Student: The chemical problem at this site is its mixture. Exposed aromatic rings sit right beside both basic and acidic side chains, so a binder has to cover greasy surface and match charges of both signs in one footprint. The target is a DUF4304 domain-containing protein from Pseudomonas, and the binder is a 70-residue minibinder.
Target sequence: MRFNSEMEKMLRRVGRTSLVGELADIARSGFVELDGCFFLANLDSFQRNASLKNFPDRTGYECFVNSIHIDDYVKTEFLACALSYLSSVFETWNKSGLPGVLQGAISGDKFDATVKFHLQRPGETWLSDDLEGYEQALFTVDSSDEAFLERYGR
Starting binder, the first template: MKSEGKRLVVDLAELLLRHDKNPGRIVREIVDRLSPEELEKIEEMDFDDLKEYIAELIEEYKREKRRRRR

Predicted complex (target, then binder):
């Protein structure tokens, strides 16, 4: 797992929260494959008449479709909820038997959090290697990170 | 139900700004400039048209910031 200094400040104060309601349903919905891309089954955004040809690469397509804005679902504890959601999606991915490693990213501040996912692919990234170059708080981790899953999993 | 148009603008702007260092600030400024009426129209746009529209909003914002630095 990797995070910048702004995220580190937020992580010091983050509590644990249970994932409930619609976010839990989305996190447990499983994945569908289309054109070599993997999407959370309950996310409707991939149905906006978009297809792979509309995106620069599969990573961009996946991150667009697999975007969740935590503040749409909860009124507080945005980062705690985002971390629980991220972990729950990874549990779903790891149980699915699908090949590869899923990358997750959280961006946000004290008023919101956004979570995105994409399959890891050589030569394709969603975020720059230099996380300190971003103004927003950023957290990124992949589905193979056992320490993350132990710390934020349930 | 919150504005589906707002989510589309945010998600598309983040895609178009994927390689920029300040995507969050730019996205917030673009969203704040859109009226509820404009957001409703965005929900009905063709995807390629929407991408071009959001790209123009981004470029307009960037042109304004360059002028202010003078």
């Amino acid at each position: 797992m990797r995070f910048n200094s702004e995220m580190e400040k937020m992580l010091r104060r983050v509590g644990r929260t249970s994932l409930v309601g619609e976010l839990a349903d989305i996190a447990r919905s499983g994945f569908v494959e289309l054109d070599g891309c993997f999407f959370l089954a309950n996310l409707d955004s991939f149905q906006r008449n978009a297809s792979l040809k509309n995106f620069p690469d599969r990573t961009g397509y996946e991150c667009f479709v697999n975007s969740i804005h935590i503040d749409d679902y909860v009124k507080t504890e945005f980062l705690a909820c985002a971390l629980s959601y991220l972990s729950s999606v990874f549990e779903t991915w790891n149980k699915s038997g699908l090949p590869g490693v899923l990358q997750g990213a959280i961006s946000g501040d004290k008023f919101d959090a956004t979570v995105k996912f994409h399959l890891q692919r050589p030569g394709e990234t969603w975020l720059s290697d230099d996380l300190e170059g971003y103004e927003q708080a950023l957290f990124t981790v992949d589905s193979s990170d056992e320490a993350f899953l132990e710390r934020y999993g349930r | 139900m919150k504005s589906e148009g707002k989510r589309l603008v945010v998600d598309l702007a983040e895609l178009l700004l994927r390689h920029d260092k300040n995507p969050g600030r730019i996205v917030r400024e673009i969203v704040d400039r859109l009226s509820p009426e404009e957001l409703e129209k965005i929900e009905e746009m063709d995807f390629d048209d929407l991408k071009e529209y959001i790209a123009e909003l981004i470029e307009e914002y960037k042109r304004e910031k360059r002028r202010r630095r003078r």

Tutor: Keep in mind that the structures and the binding verdicts we discuss all come out of a model; none has been measured. In the modelled complex, the binder's helix 1 lays L8, L12 and L15 against the target, with L12 on F64 and L15 on F55, G60 and W126. F47, on helix 4, packs on A50, N54, F55 and F64. Around that greasy core, binder E4 pairs with target R48, E14 with K116, R18 with D57, and R25 with E135.

Student: Take the candidate D11V/N22Y/I42F. D11, on helix 1, packs on F64 and hydrogen-bonds to H69. N22, in the loop after helix 1, packs on E135, and I42, on helix 3, only grazes R48. Do these swaps make the binder stickier to the target?

Tutor: No, it is predicted to be less sticky, so the template stays. V11 still packs on F64 and adds S67, but the bond to H69 is gone. Y22 stays on E135, and F42 still grazes R48. R7 even gains F46 and hydrogen bonds to the backbone of F64 and S67. Valine's nonpolar side chain cannot replace the H69 bond, which may be part of the cost.

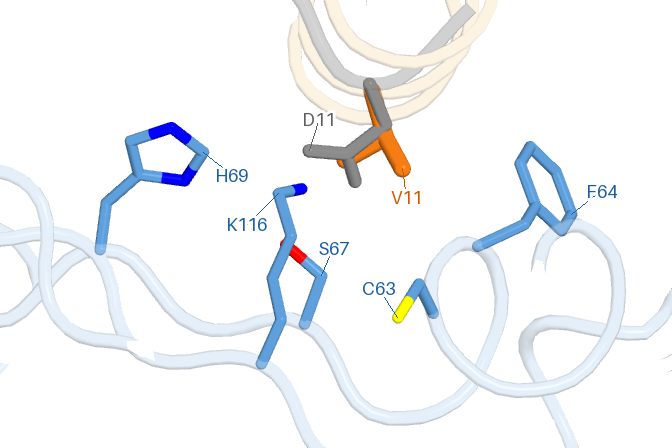
Close-up of D11V, with the old side chain gray, the new one orange and target residues C63, F64, S67, H69 and K116 blue. These views use one predicted model apiece and draw its polar contacts as dashes; only those that persist from model to model count as bonds in the text.

Student: Say we engineer D11Q/L12A/F47H into the template. D11 has the F64 and H69 contacts, L12 packs on F64 from the same helix, and F47 covers A50, N54, F55 and F64. Gain, loss, or no real change in binding?

Tutor: A predicted loss, and a large one; the template is unchanged. Q11 packs on F64 and hydrogen-bonds to its backbone, while A12 merely brushes that ring. H47 keeps all four of F47's partners. New contacts appear elsewhere: R7 on F46, E14 to H69, P23 on Q136. The likely weakness is lost greasy character, since alanine is smaller than leucine and histidine more polar than phenylalanine, but the swaps can't be separated.

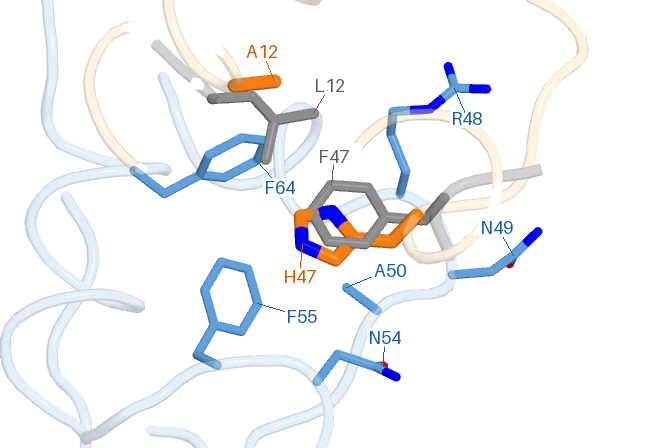
Close-up of F47H and L12A, with target residues R48, N49, A50, N54, F55 and F64.

Student: Next, R7Q/K21F/F47Q. R7, on helix 1, packs on H69; K21, in the loop after that helix, packs on G133; F47 sits on its usual four residues. Can you tell me whether this improves the affinity of the binder for the target?

Tutor: No, predicted affinity drops sharply, and the template holds. The model settles on no trustworthy arrangement, so there are no new contacts to read. F47Q puts a polar side chain where an aromatic one faced F55 and F64, which is a plausible contributor, though not a proven one.

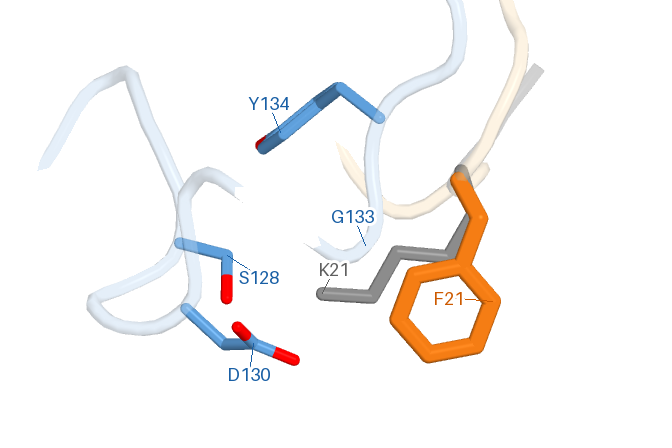
Close-up of K21F, with the variant laid onto the earlier design's pose and target residues S128, D130, G133 and Y134.

Student: Now M1K/D11N. M1, at the start of the chain, has no steady contact with the target. D11 packs on F64 and hydrogen-bonds to H69. Would you classify the effect on binding as increased, decreased, or unchanged?

Tutor: Increased, by prediction, so K1 and N11 join the template. K1 packs on D72. N11 packs on F46 and F64 and hydrogen-bonds to the backbone of F64, while E14 picks up a bond to H69. R7 and L8 now pack on F46, though the R25 salt bridge with E135 drops out. K1's positive charge beside acidic D72 probably helps, but the two swaps arrive together and neither can take the credit.

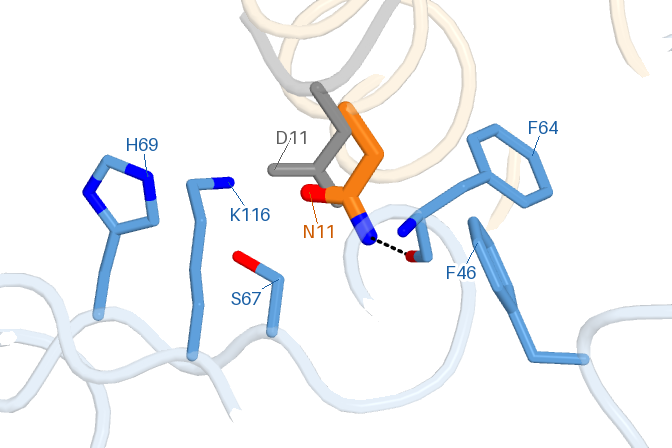
Close-up of D11N, with target residues F46, F64, S67, H69 and K116.

Student: With that template, consider L8A/F47I. L8, on helix 1, packs on F46. F47 now covers N49, A50, N54, F55 and F64. Is this candidate an upgrade for binding?

Tutor: No, it's a predicted downgrade, and the template stays put. A8 only brushes R48 and F64. I47 keeps N54, F55 and F64 but loses N49 and A50, and N11 lets go of F46. Both new side chains are smaller, so the likely cost is less greasy cover.

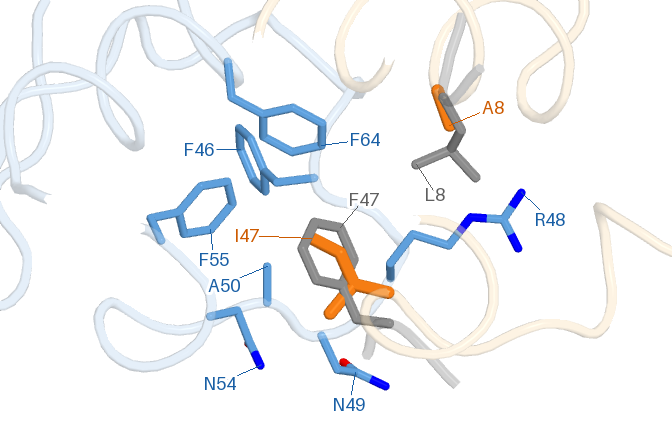
Close-up of F47I and L8A, with target residues F46, R48, N49, A50, N54, F55 and F64.

Student: What about L12A/N22F/F47V? L12 packs on F64, N22 packs on E135 and hydrogen-bonds to it, and F47 has its five partners. Does that make the binder stickier?

Tutor: No, less sticky in the prediction; the template is kept. A12 barely meets F64, and V47 holds A50, N54 and F55 but misses N49 and F64. F22 still packs on E135, without the hydrogen bond. N11 gains bonds to S67 and H69, while E14 loses its own to H69. The thinner cover over F64 from two smaller side chains is the likeliest cause.

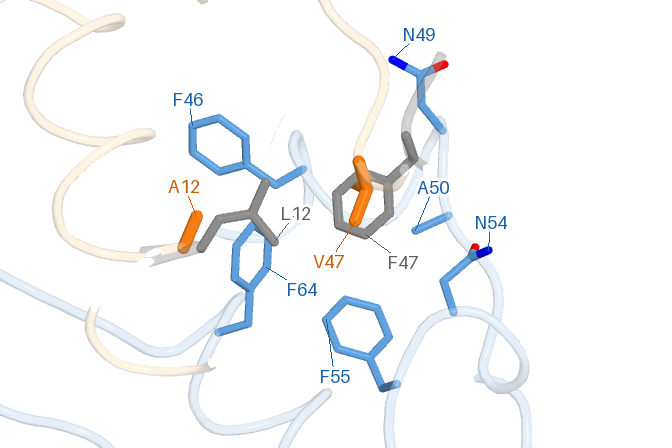
Close-up of F47V and L12A, with target residues F46, N49, A50, N54, F55 and F64.

Student: Say we engineer in L15P/R18Y/D20M. L15, near the end of helix 1, packs on F55, G60 and W126. R18, in the following loop, forms a salt bridge with D57, hydrogen-bonds to the backbone of T125 and packs on W126. D20, also in that loop, grazes Y134. Gain, loss, or no real change?

Tutor: Loss, and a large one as modelled, so the template is unchanged. The whole binder shifts. P15 keeps only W126, Y18 hydrogen-bonds to W126, and M20 grazes E135 and Q136. L8 and N11 come off F46, and E14 loses H69. Tyrosine has no positive charge to offer D57, which may be one cause among several.

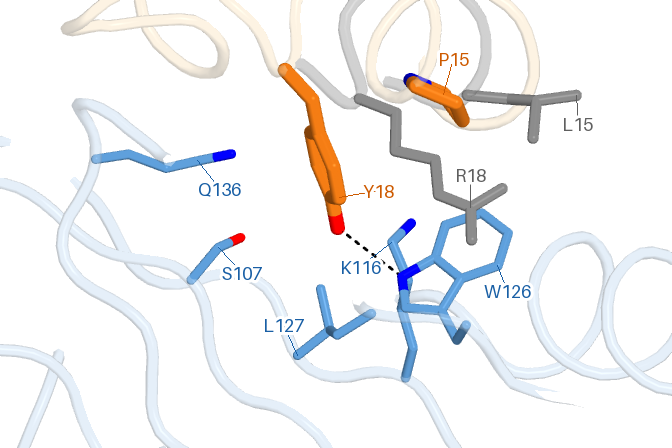
Close-up of R18Y and L15P, with the old binder laid onto the new pose and target residues S107, K116, W126, L127 and Q136.

Student: Then R7W/N11L, both on helix 1. R7 packs on F46; N11 packs on F46 and F64 and hydrogen-bonds to the backbone of F64. Does affinity improve?

Tutor: No, predicted affinity drops, and the template remains. W7 finds no steady contact. L11 keeps F64 but loses F46 and the backbone bond, and L8 also leaves F46. As with D11V, a nonpolar side chain at position 11 can't make the hydrogen bond, a likely part of the loss.

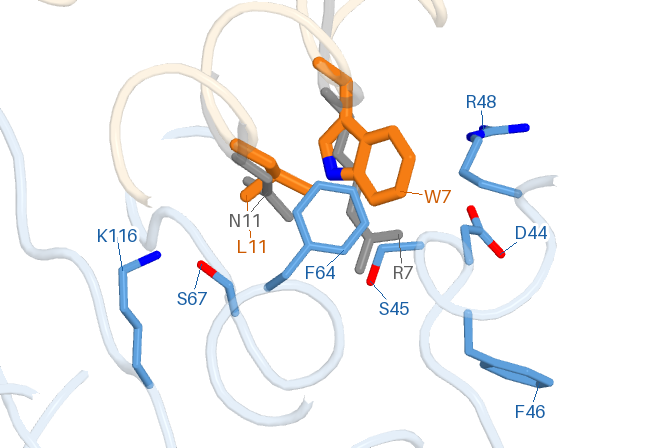
Close-up of N11L and R7W, with target residues D44, S45, F46, R48, F64, S67 and K116.

Student: Consider E14A/L15M/N22Q. E14, on helix 1, forms a salt bridge with K116, packs on it and hydrogen-bonds to H69. L15 covers F55, G60 and W126, and N22 packs on and bonds to E135. Increased, decreased, or unchanged?

Tutor: Decreased, according to the model, so the template carries on. A14 only grazes K116 and W126. M15 keeps L15's contacts and adds P56, and Q22 keeps both of N22's. R7 trades F46 for a salt bridge with D72, N11 bonds to H69 instead of the F64 backbone, R25 regains E135, and L8 loses F46. Removing the negative charge that faces K116 is the prime suspect.

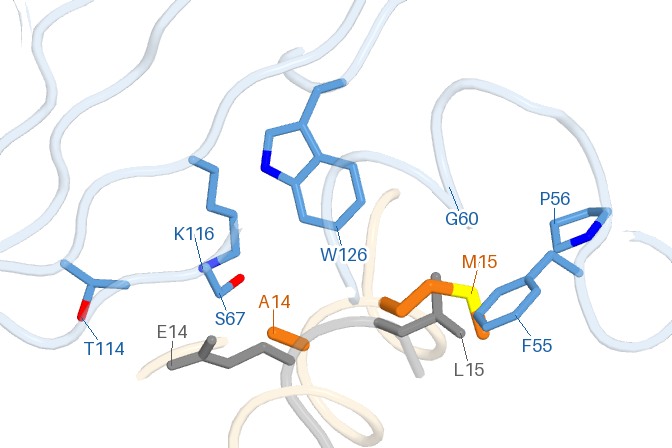
Close-up of L15M and E14A, with target residues F55, P56, G60, S67, T114, K116 and W126.

Student: K2R/H19G swaps two loop residues, K2 near the start of the chain and H19 after helix 1. Neither has a steady contact. Is it an upgrade over the template?

Tutor: No, it's a predicted sideways move, and the template is not replaced. R2 packs on H69 and D72, forms salt bridges with D71 and D72, and its backbone hydrogen-bonds to D72. G19 just grazes Y134. The positive charge suits that acidic pair, yet the contacts don't explain why so many new ones bring no net gain.

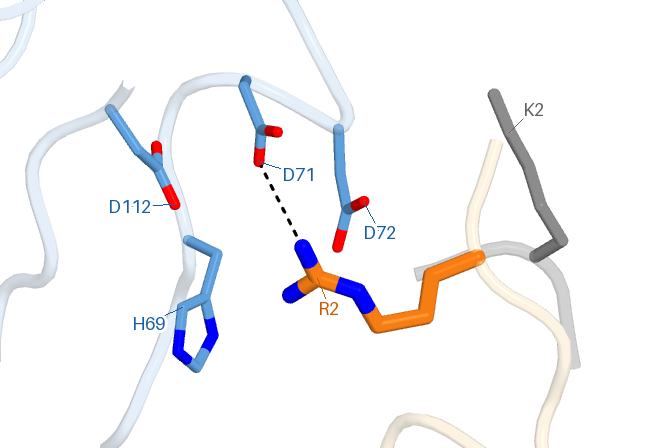
Close-up of K2R, with target residues H69, D71, D72 and D112.

Student: Next is R7K/R18M/K51V. R7 packs on F46, R18 has its D57, T125 and W126 contacts, and K51, on helix 4, hydrogen-bonds to the backbone of N54. Stickier?

Tutor: No, far less sticky by prediction; the template stands. K7 still packs on F46. M18 packs on W126, and its backbone bonds to Y134, but D57 loses its partner. V51 touches nothing steadily. Methionine's lack of charge opposite D57 probably hurts, with the lost K51 bond a second candidate.

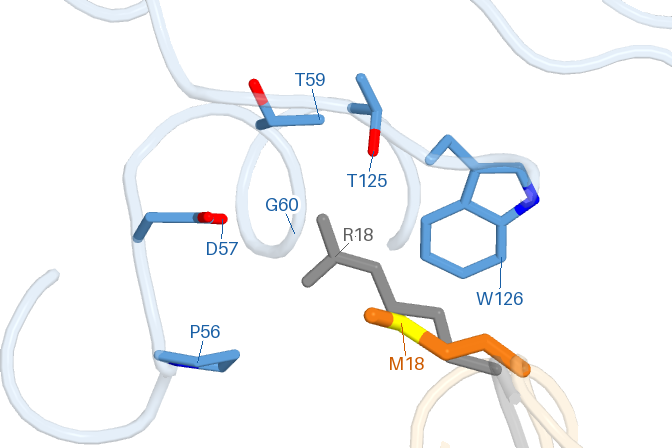
Close-up of R18M, with target residues P56, D57, T59, G60, T125 and W126.

Student: And if we engineer in R7N/R18W, changing the F46 contact and the D57 salt bridge? Gain, loss, or no real change?

Tutor: A large predicted loss, leaving the template as it is. W18 packs on P56, G60, T125 and W126 and hydrogen-bonds to the backbone of T125 and W126. N7 only grazes S45, and L8 and N11 both lose F46. The broad aromatic contact apparently doesn't compensate for the missing charge opposite D57, though R7N may contribute.

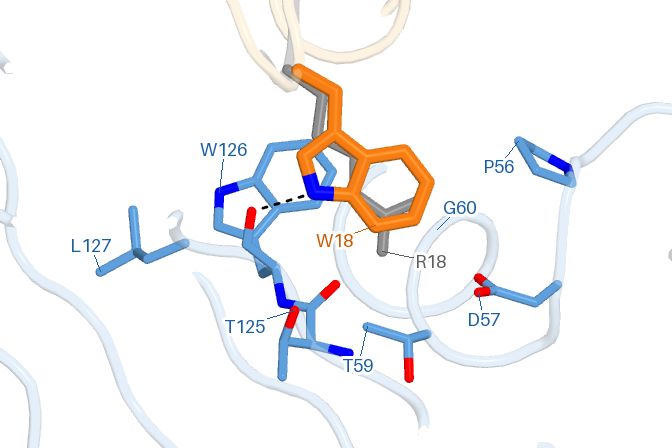
Close-up of R18W, with target residues P56, D57, T59, G60, T125, W126 and L127.

Student: Does R7F/L15R/R18G improve affinity? It changes the residue on F46, the one on F55, G60 and W126, and the one paired with D57.

Tutor: No, predicted affinity falls steeply, and the template stays. No dependable pose emerges, so the new contacts are unknown. Glycine has no side chain to meet D57, a likely contributor, but the other two swaps can't be cleared.

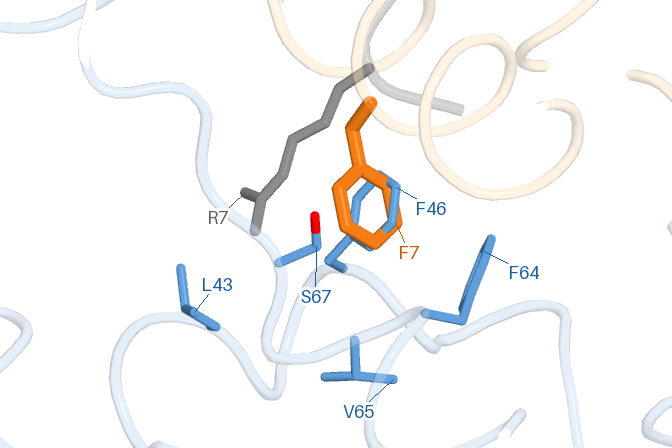
Close-up of R7F, with the variant laid onto the earlier design's pose and target residues L43, F46, F64, V65 and S67.

Student: How would you classify L15M/E43Y? L15 packs on F55, G60 and W126, while E43, on helix 3, has no steady contact.

Tutor: Unchanged, as predicted, so the template is kept. M15 holds the same three residues and adds P56, Y43 grazes R48 and N49, and L8 gains F64. Methionine is also nonpolar and of similar size, which probably explains the even result.

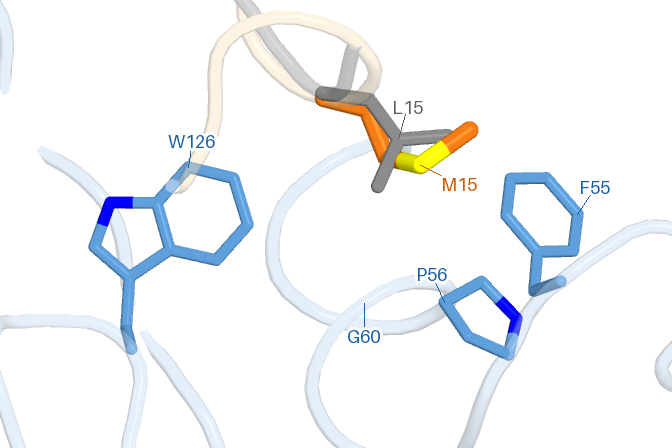
Close-up of L15M, with target residues F55, P56, G60 and W126.

Student: Is R7K/L15N/K21P an upgrade? R7 packs on F46, L15 has its three partners, and K21 packs on G133 while sharing a backbone-to-backbone hydrogen bond with E135.

Tutor: No, a sideways move in the prediction, with no change to the template. N15 packs on F55 and W126 and hydrogen-bonds to the backbone of G60. P21 keeps the backbone bond but loses G133. K7 has no steady contact, and L8 leaves F46. Polar N15 seems to exchange some packing for a hydrogen bond, which may balance out.

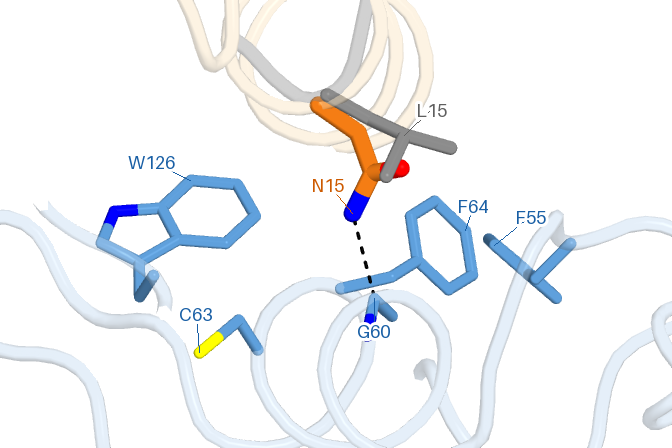
Close-up of L15N, with target residues F55, G60, C63, F64 and W126.

Student: Take E4Q/R7N/D20W. E4, at the start of helix 1, now only grazes F46, R7 packs on F46, and D20 grazes Y134. Stickier to the target?

Tutor: No, less sticky by prediction, so the template persists. Q4 has no steady contact, N7 grazes D72, and W20 still grazes Y134. L8 and N11 lose F46. Less cover on F46 may matter, but R7K/L15N/K21P also loses some without a penalty, so the contacts leave the cause open.

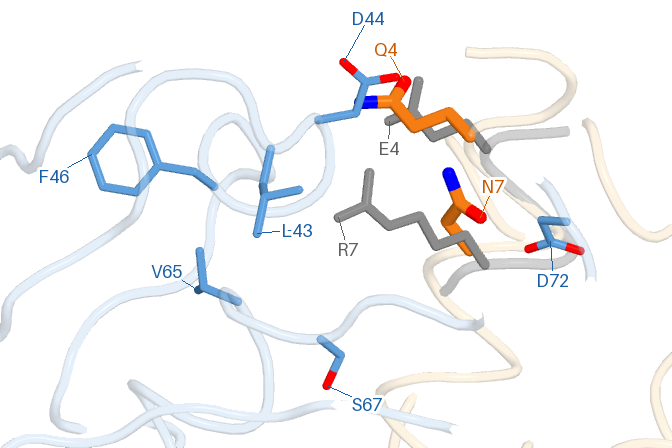
Close-up of R7N and E4Q, with target residues L43, D44, F46, V65, S67 and D72.

Student: Say we engineer in K2R/R7L/L15N. K2 has no steady contact, R7 packs on F46, and L15 packs on F55, G60 and W126. Gain, loss, or no real change?

Tutor: A predicted gain, so R2, L7 and N15 enter the template. R2 packs on H69 and D72 and forms salt bridges with D71 and D72. L7 packs on F46. N15 keeps F55 and W126 and bonds to the backbone of G60. N11 switches its bond from the F64 backbone to H69, and R25 regains E135, while V10 and E14 lose contacts with H69. Leucine's nonpolar side chain suits F46, but no variant isolates any of the three swaps.

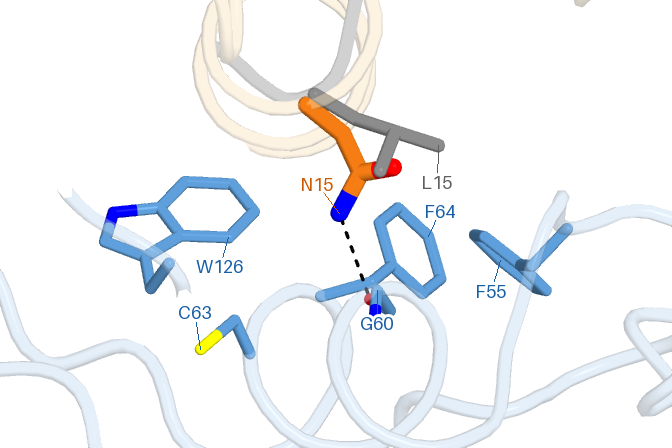
Close-up of L15N in the K2R/R7L/L15N candidate, with target residues F55, G60, C63, F64 and W126.

Student: On this newer template, does V10I/N22A/R28K improve affinity? V10, on helix 1, grazes H69; N22 packs on and bonds to E135; R28, on helix 2, has no steady contact.

Tutor: No, predicted affinity is steady, and the template is retained. I10 still grazes H69, A22 packs on E135 without the hydrogen bond, K28 remains free, and L7 adds H69. Alanine can't make N22's side-chain bond, so that bond may be worth little here, or L7's new contact may offset it.

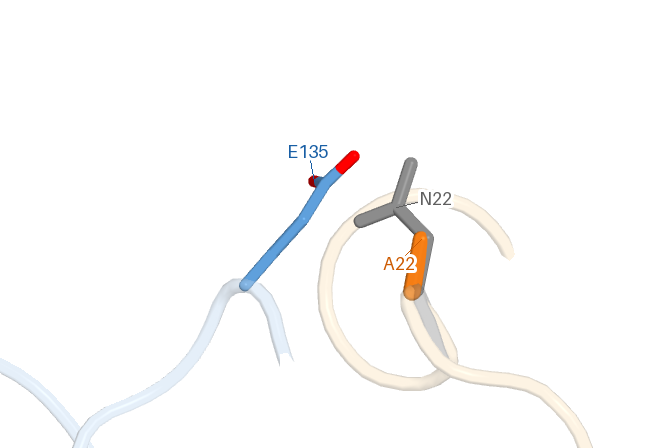
Close-up of N22A, with target residue E135.

Student: Which design is best overall, then?

Tutor: The template from K2R/R7L/L15N, which differs from the start by M1K, K2R, R7L, D11N and L15N.
Best design: KRSEGKLLVVNLAENLLRHDKNPGRIVREIVDRLSPEELEKIEEMDFDDLKEYIAELIEEYKREKRRRRR

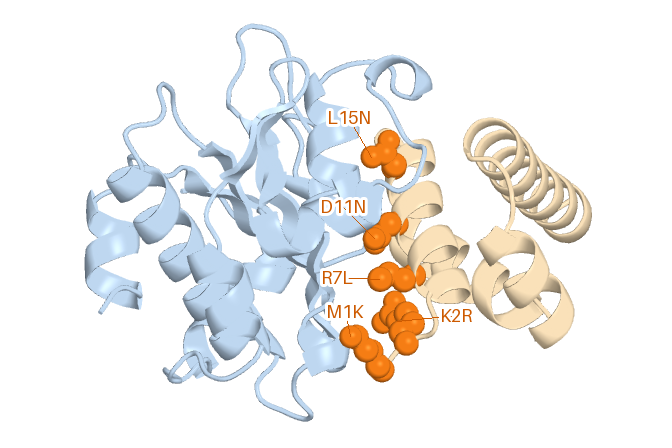
The whole final complex, with the target pale blue, the binder pale orange and the side chains that differ from the start shown as orange spheres.

Student: So what does this target want from a binder?

Tutor: The predictions favor a greasy core with charges placed around it. Keep F47 over F55 and F64: histidine, glutamine, isoleucine and valine all appear in losing candidates. Keep L8 and L12 large and nonpolar, since their alanine versions also lose, though always in company.

At position 18, hold arginine opposite D57. Tyrosine, methionine, tryptophan and glycine each come with a large loss, never tested alone. E14 facing K116 looks worth keeping, as does K51 at the N54 backbone, each on the evidence of one mixed candidate. Positive residues at positions 1 and 2 suit D71 and D72, but K2R with H19G brings no gain.

Position 11 favors asparagine, which can both pack and hydrogen-bond; valine and leucine lose there. Position 15 accepts leucine, methionine or asparagine, while proline and arginine appear only in large losses. Leucine at position 7 fits F46 in the best design, whereas bulkier tryptophan finds no steady contact. Position 22 looks forgiving. Above all, avoid shrinking the greasy core or leaving D57 without a positive partner.